# Editing a minibinder against a HicB family antitoxin

The surface this minibinder covers on its target, a bacterial HicB family antitoxin, has two parts. One is a helix that displays a tyrosine and a tryptophan among several glutamates. Beside it lies a patch of strands and loops, where small side chains mix with a histidine, an aspartate and an arginine.

The target sequence: MKNSIDKYTYRIEWSEDDQCHVARCLEFPSLAAHGDTIEEALREIEYVVAESVKWMQEEGEAAPEPLGLKKFKGHLTLRIPPEKHRDLAIRCAEEGISLNRFILSRLAT

The 84-residue starting binder: MYLGEITRDVDGVRITASYDPENDRLVFALRRGDERAVYAIPIEDVDTFLERLYKGGSFFDLDLSEEVKEAMAEMAEEVLERIR

Backbone model:
């Protein structure tokens, strides 16, 4: 049964150490699979993800929501050491911008 | 339906190994408290999987002890014998 698992986010990378493609699913960080081709690796990771979803359902647990379907509000909370908070506040004052704008300017695009 | 199912508890990890005849795969289900992982291997690739397991490589995110890896290897052979 292949329900919503095709809506999960998969990553496939070549592993020089393993001399094969390694597939992972972001919503299931502990799962991985191999393949001699990208297509094989994708098939294998889909299989283990499907088995994990079945296992969770059998235990009455909800499977993770696909990241691609999540609705993000763009609002997050960080807990940082007080000294780091102070350093950021000082740097923001020096640059004349808000903490939010400072952090945004440092995020990769 | 899985065949030849074996379960062992090793170093706080509950390991279940079995064979999925519909998809021709050896399947490991590992549980450590609330953490769980599934590994599946086409039956013809089991030896290659075991080699990768011992190397440790980028394939495995769980910090599996040598005892758990050894148990998985023994269980793979046992499951394969049960399904012959």
């Amino acid at each position: 049964m292949k329900n919503s698992i095709d809506k999960y986010t998969y990553r496939i990378e070549w592993s020089e150490d393993d001399q094969c493609h390694v597939a992972r699913c972001l919503e299931f960080p502990s799962l991985a699979a191999h393949g001699d081709t990208i297509e094989e690796a994708l098939r294998e990771i889909e299989y283990v993800v499907a088995e994990s979803v079945k296992w969770m359902q059998e235990e009455g647990e909800a499977a993770p929501e696909p990241l691609g379907l999540k609705k993000f509000k763009g609002h997050l909370t960080l807990r940082i050491p007080p000294e780091k908070h102070r350093d950021l506040a000082i740097r923001c004052a020096e640059e004349g911008i808000s903490l939010n704008r400072f952090i945004l300017s440092r995020l990769a695009t | 339906m899985y065949l030849g199912e074996i379960t062992r508890d090793v170093d706080g990890v509950r390991i279940t190994a079995s064979y999925d005849p519909e998809n021709d795969r050896l399947v490991f289900a590992l549980r450590r408290g609330d953490e769980r992982a599934v590994y599946a291997i086409p039956i013809e690739d089991v030896d290659t999987f075991l080699e990768r397991l011992y190397k440790g490589g980028s394939f495995f995110d769980l910090d599996l002890s040598e005892e758990v890896k050894e148990a998985m290897a023994e269980m793979a052979e046992e499951v394969l014998e049960r399904i012959r």

All structures and binding effects described here come from computation, not from measurement.

In the starting model, the binder's strands lie across the target helix, covering Tyr47 and Trp55, while a binder helix and loop meet the neighboring patch. Each variant is compared with the parent, meaning the best design up to that point.

## Arg36Phe

Replacing binder Arg36 with phenylalanine gives a far poorer predicted binder. In the parent, this fourth-strand arginine lies against target Trp55, forms salt bridges with Glu59 and Glu61, and makes a backbone hydrogen bond to Ser30. Phenylalanine offers a ring for packing but no charge for the glutamates, which probably explains the loss. The variant cannot be placed reliably on the target, so its contacts are unknown.

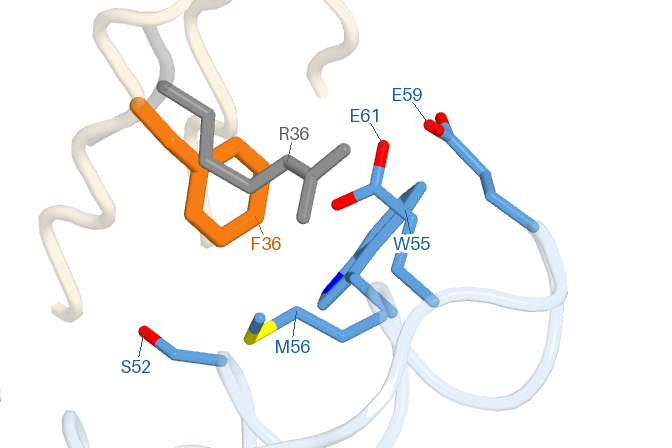
Arg36Phe, with the old side chain in gray, the new one in orange, and target residues including Trp55, Glu59 and Glu61 in blue. Only one of the repeated predictions is pictured each time, with dashes for its possible hydrogen bonds; a bond that most other predictions lack is treated as absent in the text.

## Leu30Val + Arg36Thr

Together, Leu30Val + Arg36Thr are predicted to weaken binding greatly. Binder Leu30, in the third strand, only grazes target Trp55, whereas a short, neutral threonine cannot replace the salt bridges of binder Arg36. That makes position 36 the likelier cause, although the edits are not separated and the modelled complex is uncertain.

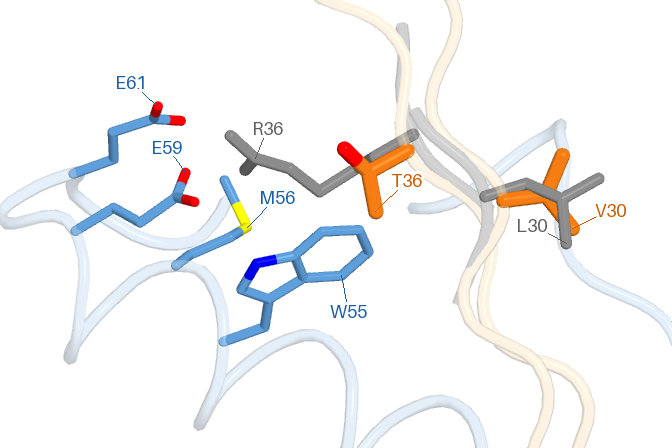
Leu30Val + Arg36Thr laid onto the parent's pose, near target Trp55, Met56, Glu59 and Glu61.

## Asp61Leu

Predicted binding is essentially unchanged by Asp61Leu. The aspartate, in a binder loop, forms a salt bridge with target Arg24 and touches Ser30; leucine rests against both. Elsewhere, binder Arg31 gains a salt bridge with target Glu61, and binder Pro42 loses contact with target Glu44. The loop's charge pair seems replaceable by packing, but with no net gain the edit is not kept.

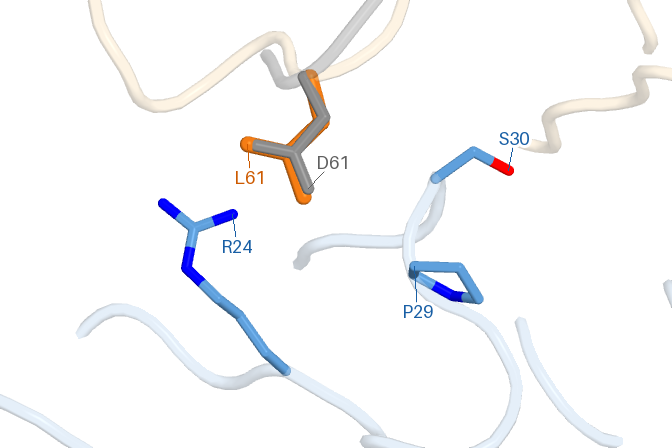
Asp61Leu beside target Arg24, Pro29 and Ser30.

## Ser58Trp

Ser58Trp is neither a better nor a poorer predicted binder. In the same binder loop, Ser58 makes a backbone hydrogen bond to target Arg24. Tryptophan instead covers target Asp18, Cys20 and His34, while binder Arg52 loses its packing against Cys20 and His34, and binder Phe59 loses His34. The large ring apparently takes over surface that its neighbors already cover. Serine stays.

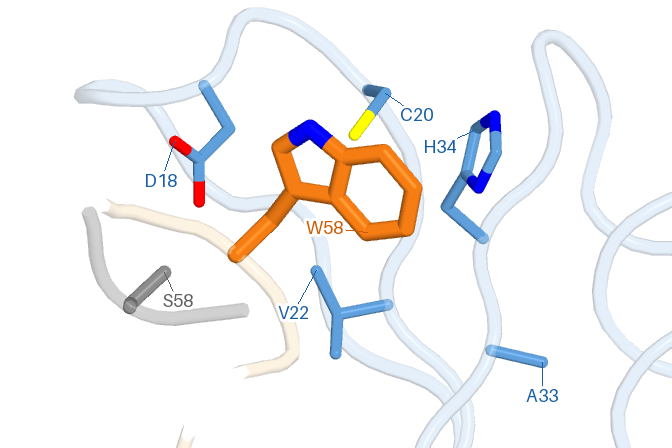
Ser58Trp, with the parent laid onto the new pose, near target Asp18, Cys20 and His34.

## Asp20Phe

Asp20Phe is predicted to weaken binding sharply. Binder Asp20, in the second strand, hydrogen-bonds to target Tyr47 but sits near the like charge of target Glu51. Phenylalanine removes both the repulsion and the hydrogen-bond acceptor, and no dependable binding arrangement emerges. The bond may be worth more than the repulsion costs, or the ring may simply be too bulky.

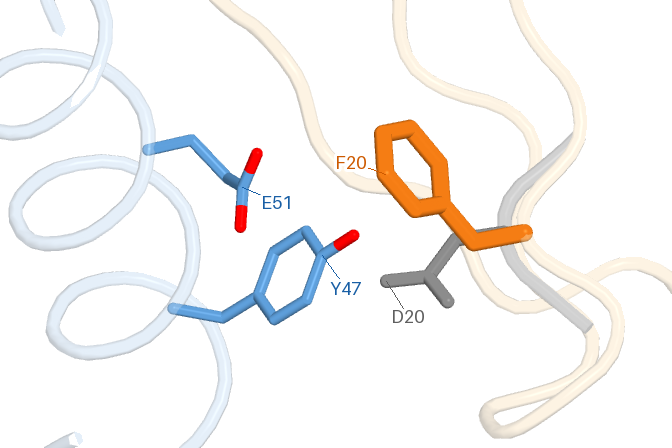
Asp20Phe laid onto the parent's pose, beside target Tyr47 and Glu51.

## Tyr39Phe

The Tyr39Phe variant is a poorer predicted binder. Binder Tyr39, in the fourth strand, makes only glancing contact with target Ser30, Ala32 and Val48. Yet removing its hydroxyl leaves the binder's placement in doubt, a result these light contacts do not explain.

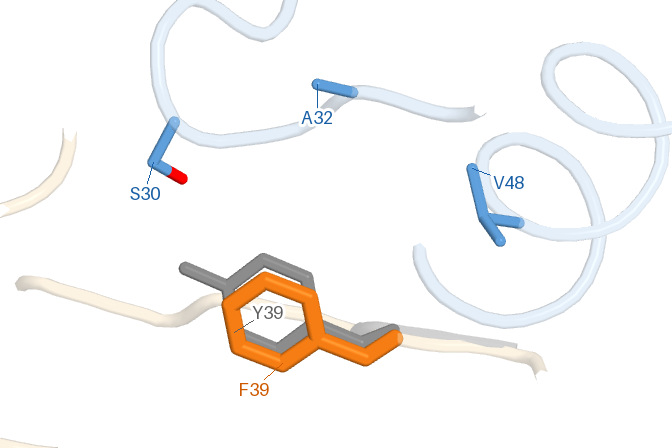
Tyr39Phe near target Ser30, Ala32 and Val48.

## Phe59Pro

Phe59Pro weakens predicted binding. The binder's loop phenylalanine lies over target Ala32, Ala33 and His34, and its backbone hydrogen-bonds to target Arg24. Proline lacks the aromatic ring, has no backbone NH and restricts the loop's shape. Any of these could matter, and the complex is too uncertain to distinguish them.

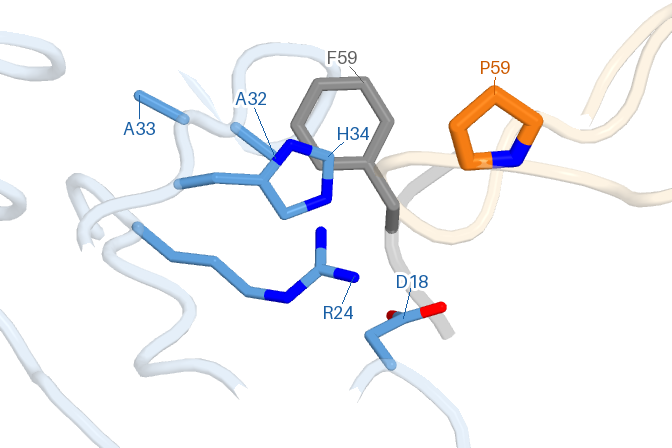
Phe59Pro laid onto the parent's pose, near target Arg24, Ala32, Ala33 and His34.

## Ala29Arg

Ala29Arg gives a far better predicted binder and replaces the starting design as the parent. Alanine, in the binder's third strand, contacts only target Trp55. Arginine keeps that contact and adds salt bridges to target Glu51 and Glu58, while binder Tyr2 gains packing against Glu51.

Target residues 51, 55 and 58 fall on successive turns of one helix face. Arginine seems well matched to this arrangement, since its long side chain can lie along the tryptophan while its charged end engages the flanking acids.

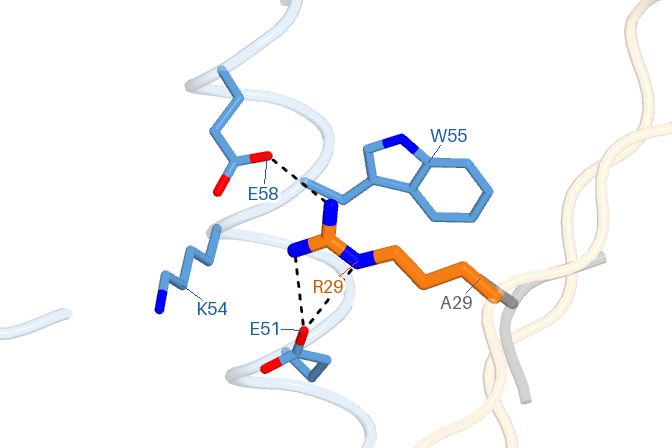
Ala29Arg among target Glu51, Lys54, Trp55 and Glu58.

## Arg29Lys

Arg29Lys is predicted to weaken binding relative to the new parent. Lysine still touches target Trp55, but both salt bridges, to Glu51 and Glu58, disappear. Positive charge alone therefore appears insufficient. Arginine's broad guanidinium group reaches farther and offers more hydrogen-bond donors than lysine's single amino group, which may let it span the two glutamates. Binder Arg29 is retained.

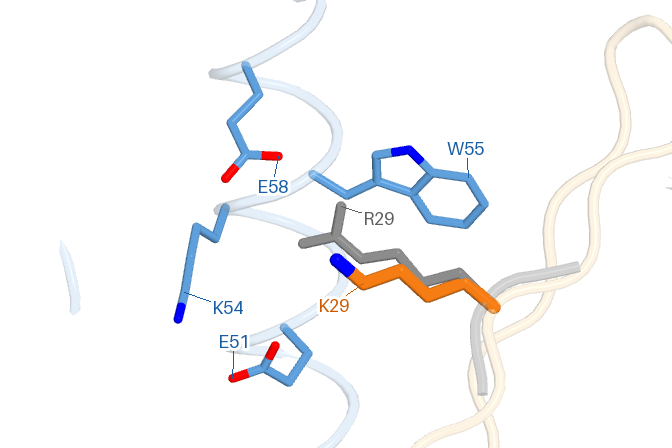
Arg29Lys with target Glu51, Lys54, Trp55 and Glu58.

## Arg25Tyr + Arg52Gln

The combination Arg25Tyr + Arg52Gln makes a poorer predicted binder. On the binder's third strand, tyrosine preserves contact with target Tyr47 but turns the salt bridge with Glu44 into simple packing. In the binder helix, Arg52 lies against target Cys20 and His34 and hydrogen-bonds to the histidine, which glutamine scarcely reaches. Both sites lose a polar interaction, so neither edit can be assigned the result alone.

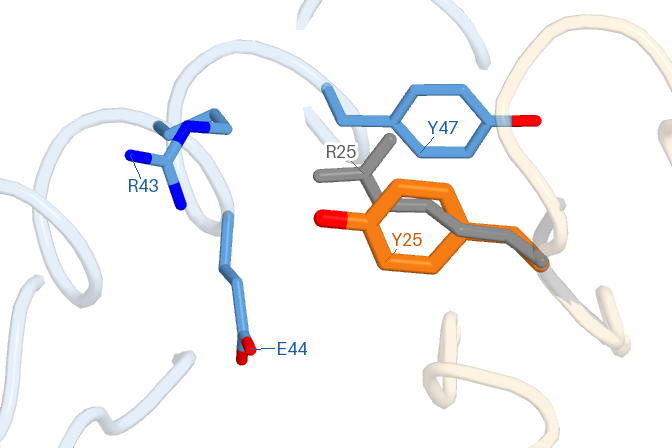
Arg25Tyr beside target Arg43, Glu44 and Tyr47.

## Arg36Leu

With Arg36Leu, predicted binding weakens. Leucine keeps the backbone hydrogen bond to target Ser30 and the contact with Trp55, and adds one with Met56, but the salt bridges to Glu59 and Glu61 are gone. Binder Pro42 and Arg52 also lose packing against target Glu44 and His34, respectively. Extra nonpolar contact apparently does not repay the lost charge pairs.

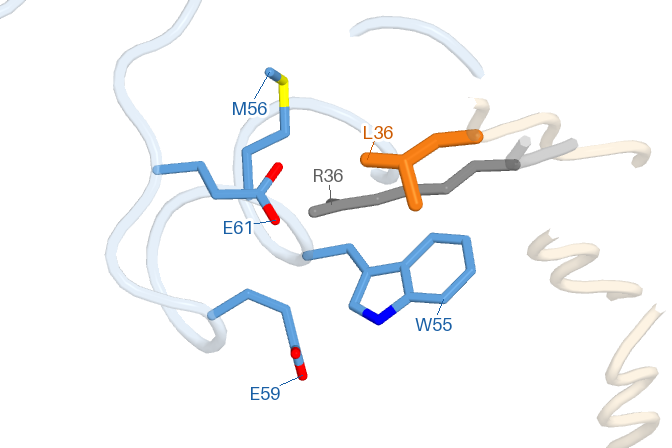
Arg36Leu among target Trp55, Met56, Glu59 and Glu61.

## Arg25Ile

Arg25Ile yields a poorer predicted binder. Isoleucine still meets target Tyr47 but cannot pair with Glu44. Elsewhere, binder Ser58 gains a hydrogen bond to target Asp18, and binder Asp45 no longer sits close to target Glu40, yet these changes do not compensate. Both replacements of binder Arg25 keep the tyrosine contact and lose the salt bridge, suggesting that the bridge matters.

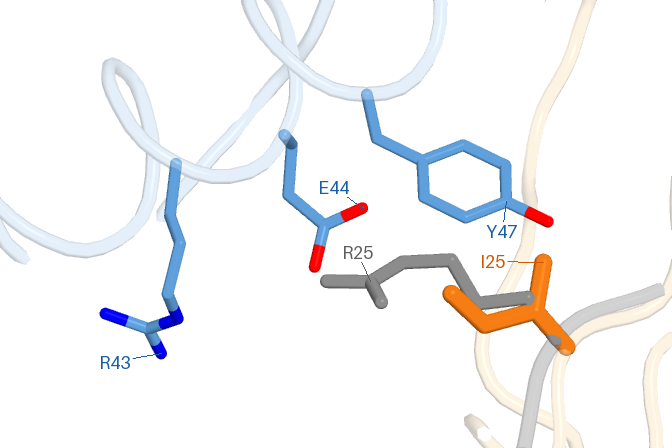
Arg25Ile near target Arg43, Glu44 and Tyr47.

## Arg31Ala

Arg31Ala leaves predicted binding about where it is, and the parent stands. Alanine at this third-strand position maintains contact with target Trp55 while giving up a salt bridge to Glu59. Binder Arg36 also pairs with that glutamate, which may make a second partner redundant. A salt bridge can appear in a model without contributing much.

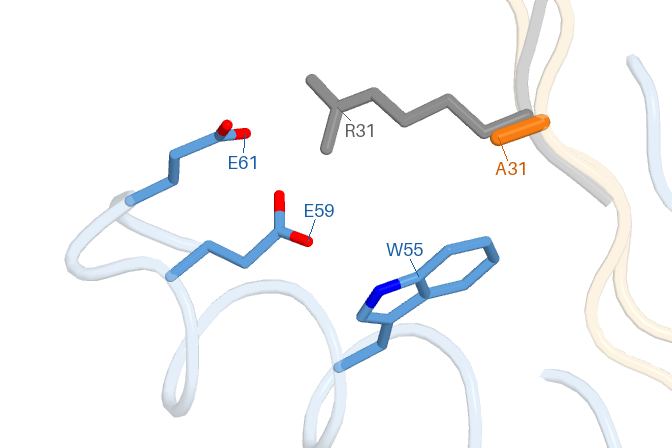
Arg31Ala beside target Trp55, Glu59 and Glu61.

## Arg36Glu

Reversing a charge with Arg36Glu is predicted to weaken binding severely. Where the parent's arginine pairs with target Glu59 and Glu61, the edit would bring in a third carboxylate, and no convincing complex results. Repulsion is plausible, but the neutral replacements also fare poorly, so loss of the arginine is the common thread.

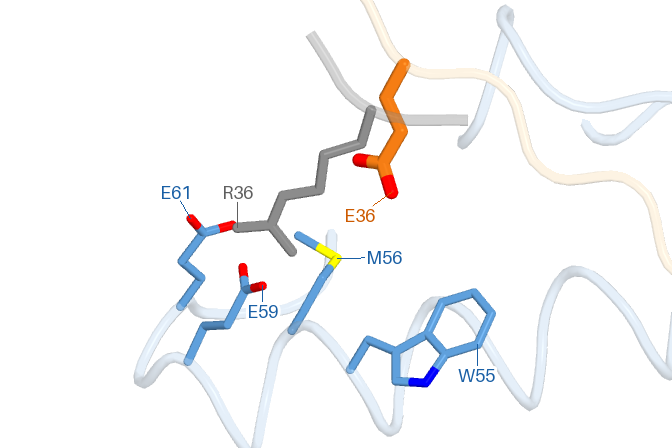
Arg36Glu with target Trp55, Met56, Glu59 and Glu61.

## Thr48Glu + Asp61Thr

Thr48Glu + Asp61Thr is predicted to strengthen binding, and both edits pass into the parent. In the binder helix, Thr48 has no consistent target contact, while glutamate just reaches target His34. In the loop, Thr61 exchanges the aspartate's salt bridge with target Arg24 for a hydrogen bond to the Ser30 backbone and packing against Ser30 and Leu31. Binder Ser58 also gains backbone and side-chain hydrogen bonds to target Asp18.

Threonine's hydroxyl and methyl groups may seat the loop better than leucine does with packing alone. However, neither edit is tested by itself, so the credit belongs to the pair.

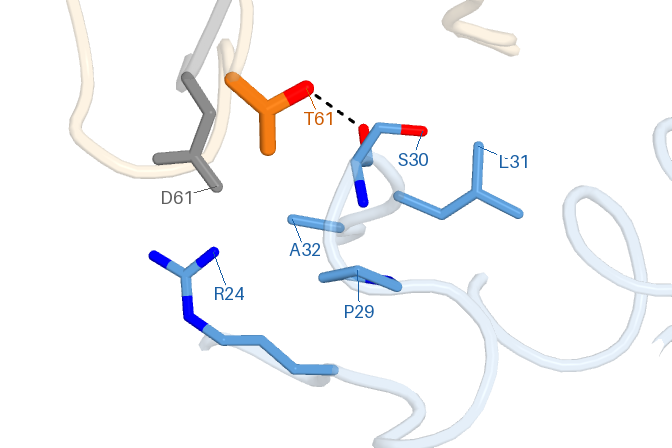
Asp61Thr near target Arg24, Ser30 and Leu31.

## Ile41Ala

Ile41Ala produces a better predicted binder and is carried forward. Isoleucine, in the binder's fourth strand, only brushes target His34, and alanine makes no persistent target contact. The changes appear elsewhere: binder Tyr2 gains a hydrogen bond to target Lys54, binder Phe59 gains contact with target Ala33, and binder Asp45 is no longer close to the like charge of target Glu40. The smaller side chain may let the binder settle differently, though its own contacts do not explain the gain.

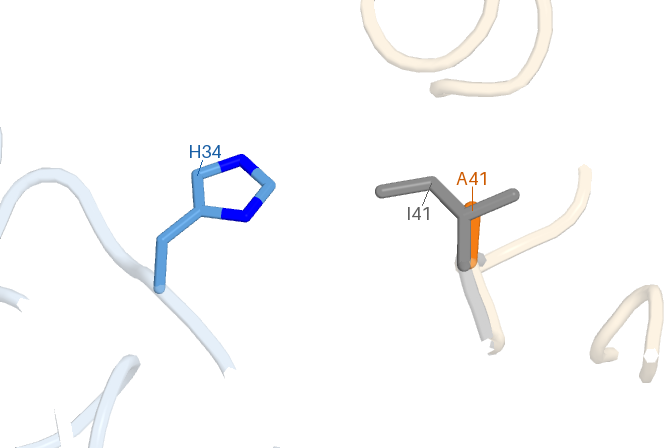
Ile41Ala beside target His34.

## The design with Ala29Arg + Ile41Ala + Thr48Glu + Asp61Thr

The best design overall carries these four edits. It is a far better predicted binder than the start, and its interface is modelled with confidence.

Its sequence: MYLGEITRDVDGVRITASYDPENDRLVFRLRRGDERAVYAAPIEDVDEFLERLYKGGSFFTLDLSEEVKEAMAEMAEEVLERIR

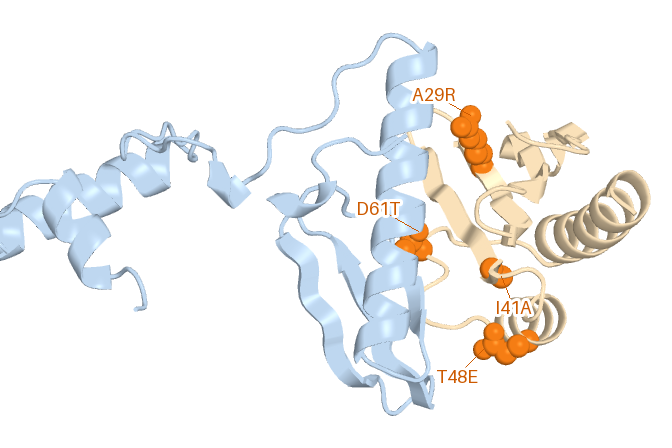
The whole final complex, with the target in pale blue, the binder in pale orange and the side chains that differ from the start as orange spheres.

## What this target wants from a binder

Along the target helix, the predictions favor arginines that lie against an aromatic ring while pairing with glutamates. Binder Arg29 joins target Trp55 with Glu51 and Glu58, binder Arg36 joins Trp55 with Glu59 and Glu61, and binder Arg25 joins Tyr47 with Glu44. Binder position 31, by contrast, tolerates alanine. Aspartate is favored over phenylalanine at binder position 20, where it hydrogen-bonds to target Tyr47. Binder Val27, Val38 and Ala40 supply compact nonpolar contacts, though no variant tests them.

On the neighboring patch, the predictions favor keeping binder Phe59 over target Ala32, Ala33 and His34. They also favor binder Glu48 and Thr61 as a pair, which in the final model hydrogen-bond to target His34 and the Ser30 backbone, respectively. At the margin of the interface, tyrosine is preferred at binder position 39 and alanine at 41, for reasons that remain unclear.

The edits to avoid, by these predictions, are those that remove arginine from binder positions 25, 29 or 36, including the seemingly conservative lysine at 29 and especially an acid or phenylalanine at 36. Phenylalanine at 20 or 39 and proline at 59 are also disfavored, while added hydrophobic bulk at 58 or 61 brings no predicted benefit.